# Nanobody changes at a proline-containing site on holo-[acyl-carrier-protein] synthase

A loop proline, lying between a short helix and a strand, marked the site studied on holo-[acyl-carrier-protein] synthase from Eubacteriales. The binder was a 115-residue nanobody, numbered sequentially along its chain. All structures and effects on binding were computed, and none was measured.

Target sequence: MSELRGIGLDICGIARMAQQLDNTHFLQRILTKEEIAYLRSRGASAADTLAGLYAAKEAVVKALGCGIAFPLTEIAISHTAHGQPTAALSGEAALRYPGHLLLTITHDAGVAAASALYLE

Starting nanobody: EVQLVESGGGLVQAGESLRLSCAASGSIANALLVGWYRQPPGKQREGVAAIYSNGDIFYAESVKGRFAISKANAKNTVYLQMNSLRPEDTAVYYCKVQIANFVYWGQGTQVTVSS

Predicted complex (target, then binder):
């Protein structure tokens, strides 16, 4: 039986992330290769997408309760066939945190917001 | 719903090998993560090895070079080859598969390594 172990919430300004779309070092520090490819496929929605990904990863970190213990690239955000966001851990984070994550992302009023639950 | 059934555990001497299998009742080709975790006596469950959706494989430092994880998508099976076993590898070993927002665990298989 899974037990709720943590919750995280974060918001991220879309305009701030729009300024980072061409910042290769920033993107490589926070996004996986797959996420960068996804971001590049988003066209006019790229800034919204980057803000959502960033908020999602920060919400996950808060739900795990680990501070900045692991690179954000160890938190991989993907989507189901129906568009639902999913989070999976990789690397050291996946080994340390055996549970699973539930994630939601929304955009409104110039910000992206994400909430994460961590269950074990 | 995916069901996972582990097999291959048992009692062995230090230095010996075991191969664990985890048969899934459904496709694991689209899994975000498949992996093996273990719970040593009196301790929390800890990660052993995992295969990510992009094919990357990662291992706990304590098993690197001794254990090998693999999966056979056509057989919906995840394997853990465990070589050079040590008493500290004694644990219940669990298979984990994550598909989208769903995580599935097996019942676990006991591995006991005597000195």

In the starting model, nanobody framework residues Tyr37 and Trp105 lay against that proline, target Pro98. Tyr37 and Gly47 also hydrogen-bonded to the backbone of target Ala94 and Leu95, respectively. Each round was built on and compared with the reference, the best design up to that point.

## 1. Positions 58 and 103

Leucine in place of Phe58 (CDR2) and lysine in place of Val103 (CDR3) were predicted to be strongly deleterious. Phe58 had rested on target Ser90 and Gly91, and Val103 on target His100. The variant could not be placed reliably, and neither change could be singled out.

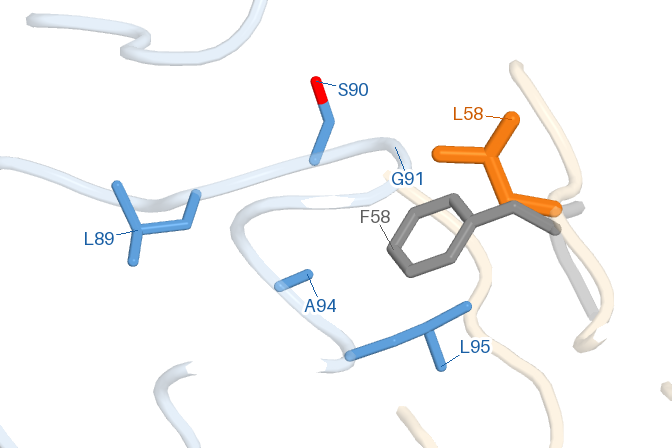
Leucine in place of Phe58 near target Ser90, Gly91 and Leu95, with the old side chain gray, the new one orange and target residues blue. In every panel, a dashed line is a polar contact in that particular model; the discussion ignores those that don't recur across predictions.

## 2. Positions 33 and 58

With phenylalanine in place of Leu33 (CDR1) and methionine in place of Phe58, predicted binding was greatly reduced. Leu33 had only grazed target Leu89 and Ala94. A ring may have been too bulky there, but the binding mode was uncertain and methionine could equally have been responsible.

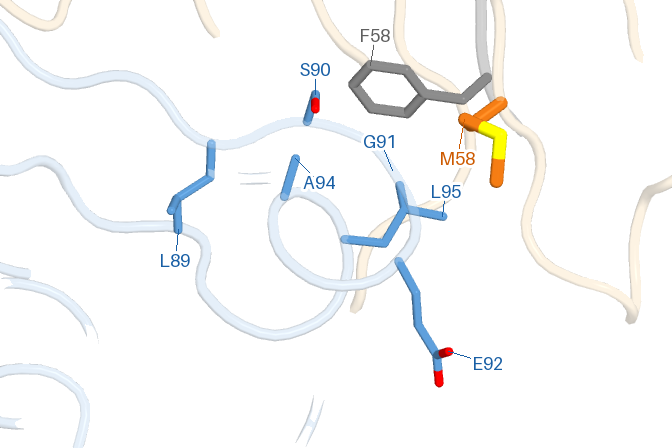
Methionine in place of Phe58 near target Ser90, Gly91 and Leu95.

## 3. Positions 32 and 54

Isoleucine in place of Leu32 (CDR1) and arginine in place of Asn54 (CDR2) came out far behind in the prediction. Leu32 had brushed target Ser78 and Thr86, while Asn54 had hydrogen-bonded to target Glu34. Although arginine can pair with glutamate, no dependable complex emerged.

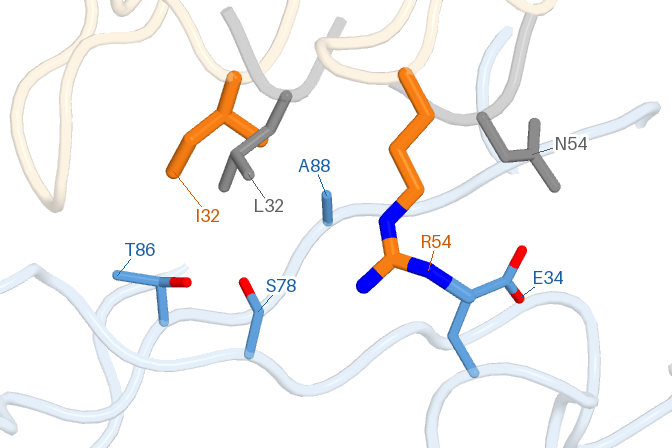
Isoleucine in place of Leu32 and arginine in place of Asn54, with target Glu34, Ser78 and Thr86.

## 4. Positions 101 and 103

Tyrosine in place of Asn101 and asparagine in place of Val103, both in CDR3, sharply reduced predicted binding. The original residues had lain against target Leu102 and His100, respectively. Added bulk or lost nonpolar contact may have mattered, but the model was too uncertain to tell.

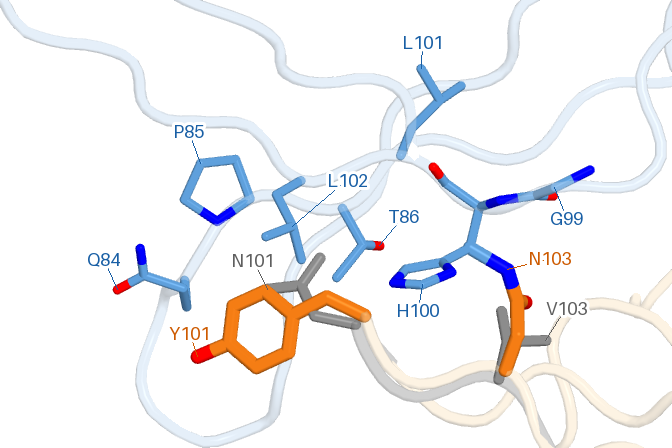
Tyrosine in place of Asn101 and asparagine in place of Val103, with target His100 and Leu102.

## 5. Positions 52 and 96

Arginine in place of Tyr52 (CDR2) and valine in place of Lys96 (CDR3) were predicted to be highly deleterious. Tyr52 had covered target Ala88, Leu89 and Ser90. Lys96 had hydrogen-bonded to the backbone of target Pro98 and Gly99, which a valine side chain cannot do. The variant had no well-defined placement.

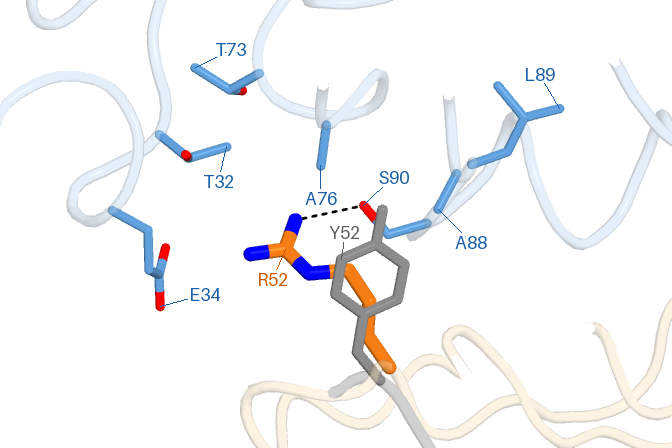
Arginine in place of Tyr52 near target Ala88, Leu89 and Ser90.

## 6. Position 96

Phenylalanine in place of Lys96 came out far behind in the prediction. This change alone left the complex poorly defined. The likely reason was that the backbone carbonyls of target Pro98 and Gly99 needed a hydrogen-bond donor, which lysine supplied and phenylalanine lacked.

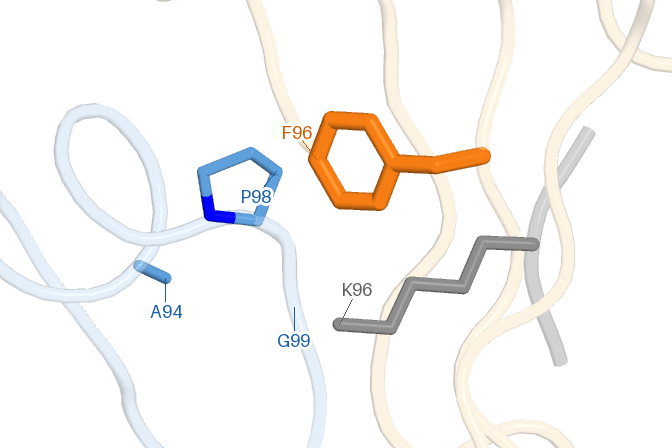
Phenylalanine in place of Lys96 near target Pro98 and Gly99.

## 7. Position 58

Alanine in place of Phe58 improved predicted binding, and this variant became the reference. The ring had contacted target Ser90 and Gly91, whereas alanine met Gly91 and Leu95. Nanobody Tyr52 lost its contact with target Leu89. A small side chain may have let CDR2 settle more comfortably beside the helix.

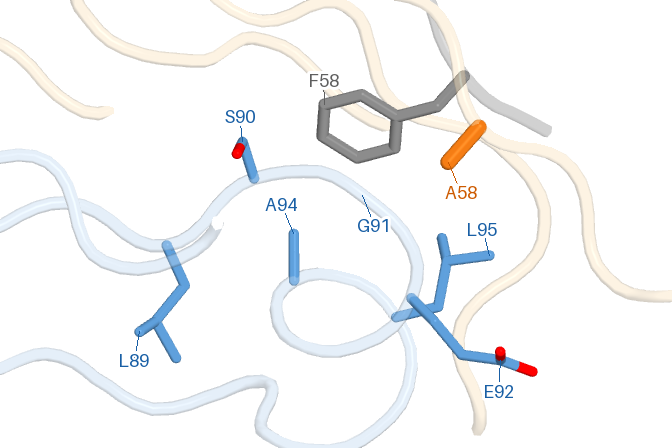
Alanine in place of Phe58 near target Ser90, Gly91 and Leu95.

## 8. Positions 58 and 103

With phenylalanine in place of Ala58 and glutamine in place of Val103, predicted binding fell steeply. No reliable arrangement replaced the contacts of Ala58 with target Gly91 and Leu95, or of Val103 with target His100. Restoring the ring undid the previous gain, although glutamine may also have contributed.

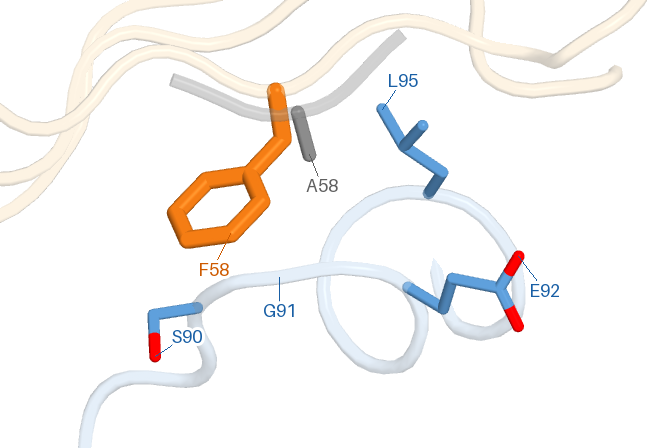
Phenylalanine in place of Ala58 near target Gly91 and Leu95.

## 9. Positions 33 and 96

Isoleucine in place of Leu33 and valine in place of Lys96 were predicted to be strongly deleterious. The variant's position on the target was uncertain. Leu33 had made only marginal contact, so losing the lysine's bonds to target Pro98 and Gly99 was the likelier cause, in line with round 6.

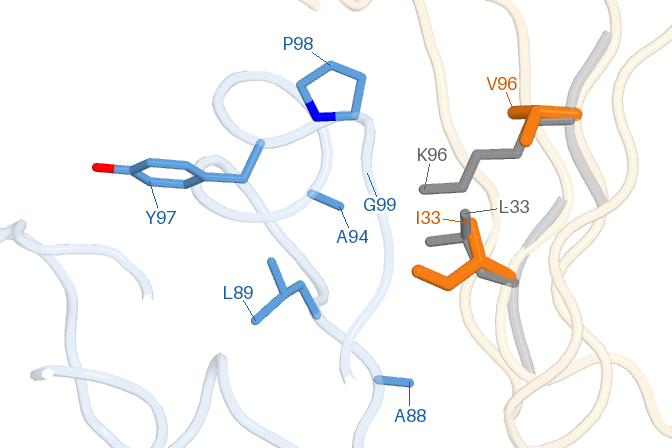
Valine in place of Lys96 and isoleucine in place of Leu33, overlaid on the reference pose, with target Ala94, Pro98 and Gly99.

## 10. Positions 54 and 57

Alanine in place of Asn54 and threonine in place of Ile57, both in CDR2, came out ahead in the prediction and were carried forward. Asn54 had by then only skimmed target Glu34, as did alanine. Neither residue at position 57 held a stable target contact. Nanobody Tyr52 exchanged target Ala76 for Gly91, and nanobody Asn101 left target Leu102. These shifts did not clearly explain the gain.

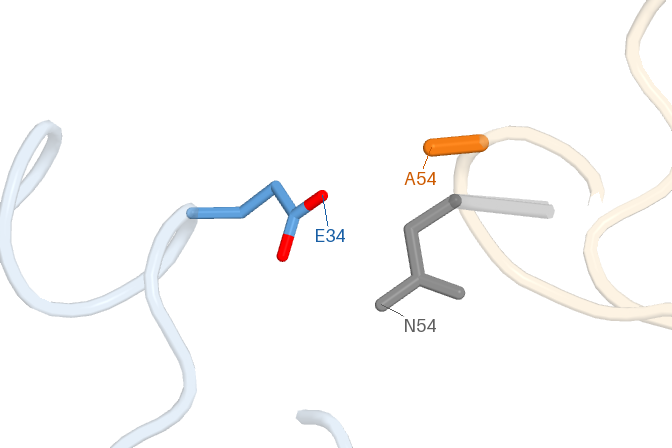
Alanine in place of Asn54 near target Glu34.

## 11. Position 34

Alanine in place of Val34 (CDR1) greatly reduced predicted binding. Neither side chain consistently reached the target, although nanobody Tyr52 moved from target Gly91 to Ala94. The contacts did not account for so large a loss. Valine may have supported the loops from within the nanobody.

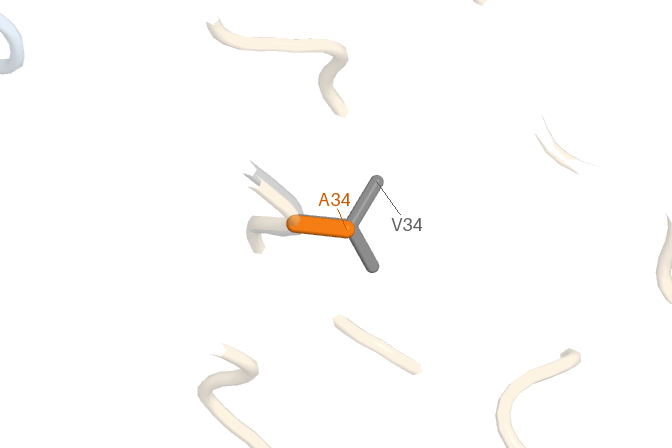
Alanine in place of Val34, with no target residue close enough to be drawn.

## 12. Position 103

Glutamine in place of Val103 was predicted to be deleterious. It kept the contact with target His100 and even added a hydrogen bond to the backbone of target Gly99. That bond may not have repaid the cost of confining a flexible polar side chain where a compact nonpolar one had fitted.

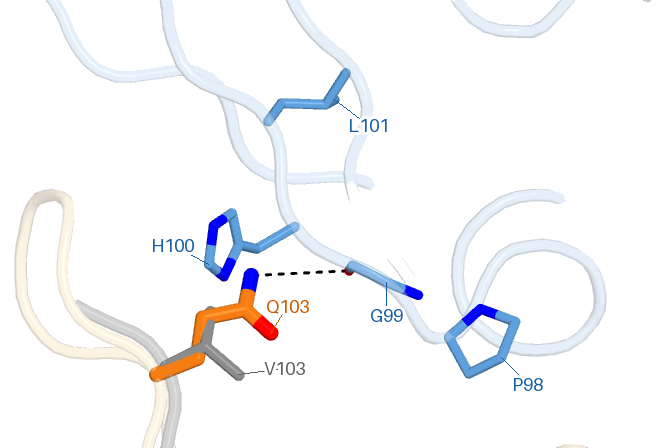
Glutamine in place of Val103 near target Gly99 and His100.

## 13. Positions 32 and 102

Glycine in place of Leu32 and leucine in place of Phe102 (CDR3) left the design far behind in the prediction. In the reference, Leu32 rested on target Ala88, while Phe102 only grazed target His100. Glycine removed that side chain and may have loosened CDR1, but the unreliable model could not separate the changes.

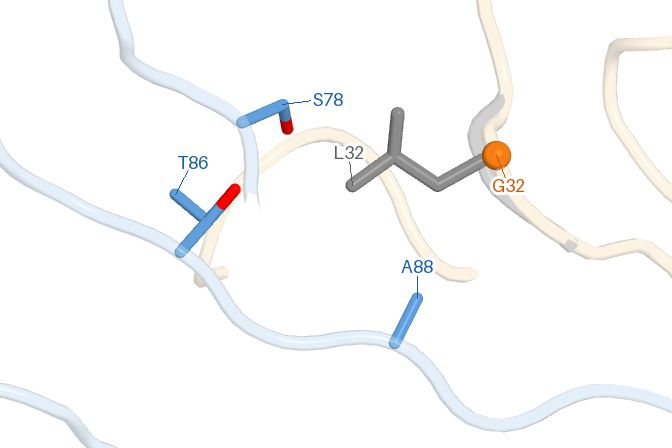
Glycine in place of Leu32 near target Ser78, Thr86 and Ala88.

## 14. Positions 50 and 100

With tyrosine in place of Ala50 (CDR2) and arginine in place of Ala100 (CDR3), predicted binding was much reduced. Ala50 had lightly touched target Leu95, and Ala100 target Thr80 and Thr86. Either large replacement could have crowded the interface, and no convincing complex formed.

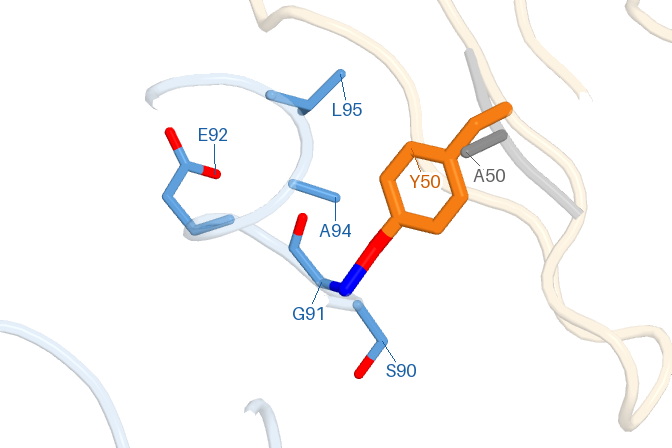
Tyrosine in place of Ala50 near target Ala94 and Leu95.

## 15. Positions 50 and 52

Valine in place of Ala50 and asparagine in place of Tyr52 were predicted to be beneficial, giving a new reference. Valine sat against target Ala94 and Leu95, where alanine had scarcely reached. Asparagine kept the tyrosine's contact with target Ser90 but not Gly91. Nanobody Leu33 gained target Ala94, while nanobody Ala58 lost target Leu95. Better nonpolar filling beside the helix was a plausible explanation, though neither change was tested alone.

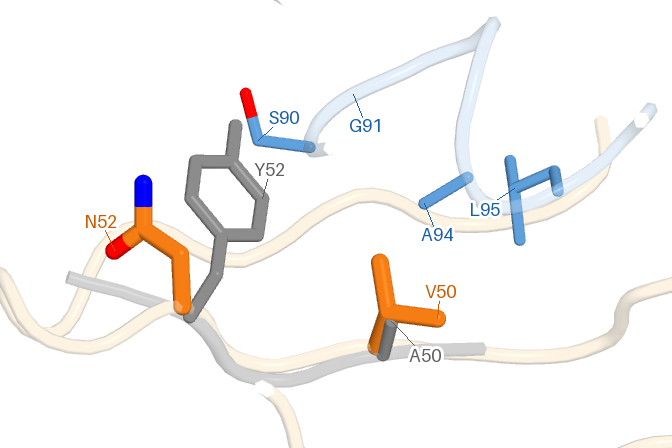
Asparagine in place of Tyr52 and valine in place of Ala50, with target Ser90, Ala94 and Leu95.

## 16. Position 98

Asparagine in place of Gln98 (CDR3) came out behind in the prediction. Glutamine had hydrogen-bonded to the backbone of target Ala87 and lain against Ala88. Asparagine, one methylene shorter, apparently could not reach far enough and only brushed both. Nanobody Asn52 also lost target Ser90.

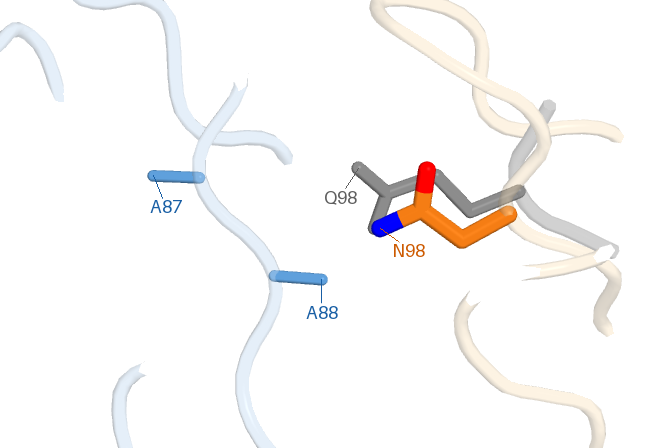
Asparagine in place of Gln98 near target Ala87 and Ala88.

## 17. Positions 50 and 100

Isoleucine in place of Val50 and threonine in place of Ala100 left predicted binding essentially unchanged, so the reference was retained. Isoleucine kept target Ala94 but traded Leu95 for Ser90, and threonine made firmer contact with target Thr80. Nanobody Asn101 lost a hydrogen bond to target Gln84, so gains and losses may have cancelled.

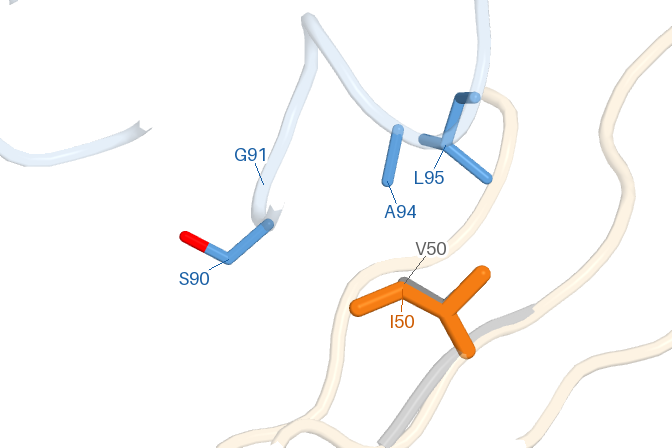
Isoleucine in place of Val50 near target Ser90, Ala94 and Leu95.

## 18. Position 33

Glycine in place of Leu33 was predicted to be roughly neutral and was not kept. The leucine's contact with target Ala94 disappeared, as did a backbone hydrogen bond between nanobody Asn101 and target His100. Neither interaction appeared essential.

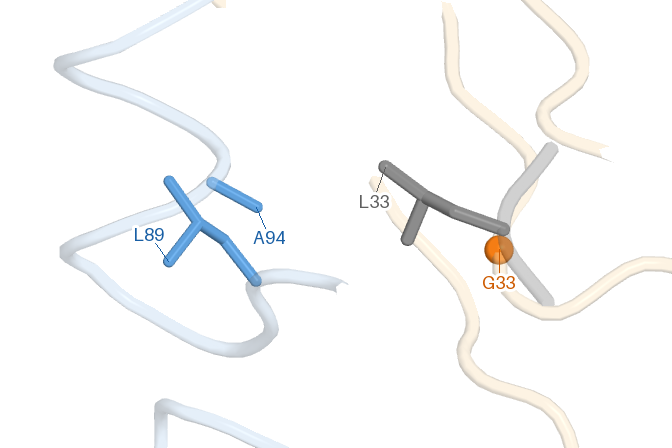
Glycine in place of Leu33 near target Leu89 and Ala94.

## 19. Positions 33 and 98

Tyrosine in place of Leu33 and asparagine in place of Gln98 strongly reduced predicted binding. Tyrosine left target Ala94 and only skimmed Ala88 and Leu89, while asparagine again failed to bond to target Ala87. Nanobody Asn52 lost target Ser90, and nanobody Asn101 lost its backbone bond to target His100. The drop exceeded that in round 16, suggesting that the ring added a penalty.

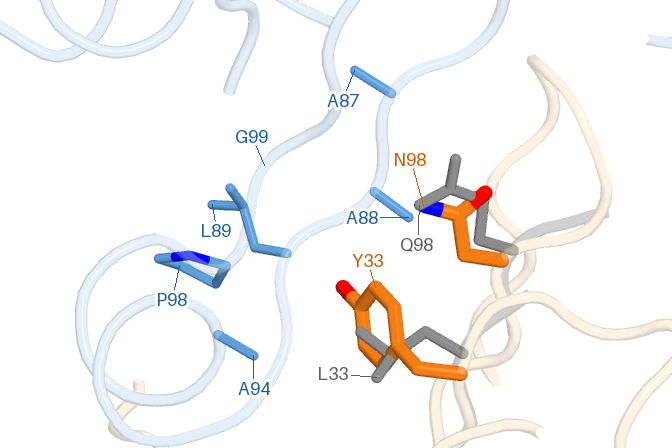
Tyrosine in place of Leu33 and asparagine in place of Gln98, with target Ala87, Ala88 and Ala94.

## The final design

The round 15 design was the best overall, with a confidently modelled interface and predicted binding far better than at the start. It carried Val50, Asn52, Ala54, Thr57 and Ala58, all in CDR2.

Final nanobody: EVQLVESGGGLVQAGESLRLSCAASGSIANALLVGWYRQPPGKQREGVAVINSAGDTAYAESVKGRFAISKANAKNTVYLQMNSLRPEDTAVYYCKVQIANFVYWGQGTQVTVSS

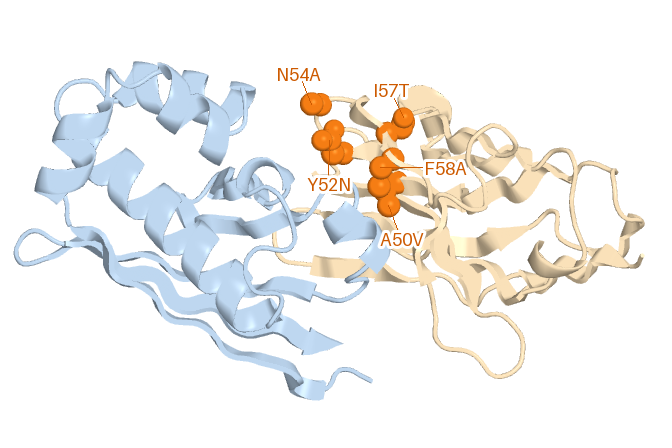
The final complex, with the target pale blue, the nanobody pale orange and side chains that differ from the start as orange spheres.

## What the predictions favored

The predictions favored nanobody side chains able to donate hydrogen bonds to exposed target backbone: Lys96 for Pro98 and Gly99, and Gln98, with its full reach, for Ala87. Nanobody Asn101 added bonds to target Gln84, Pro85 and His100. Framework Tyr37, Gly47 and Trp105 engaged target Ala94, Leu95 and Pro98, but were never varied.

Elsewhere, modest side chains were preferred. Nanobody position 58 suited alanine against target Gly91, and position 103 suited valine against target His100. Val50 against target Ala94 and Leu95 was favored together with Asn52 against target Ser90. Nanobody Leu32 covered target Ala88, while the side chain of Leu33 appeared dispensable.

The predictions argued against a nonpolar residue at nanobody position 96, a shorter amide at 98, glutamine at 103, phenylalanine at 58 and trimming Val34. Aromatic rings at 33 and 50 were also disfavored, although only in combination with other changes.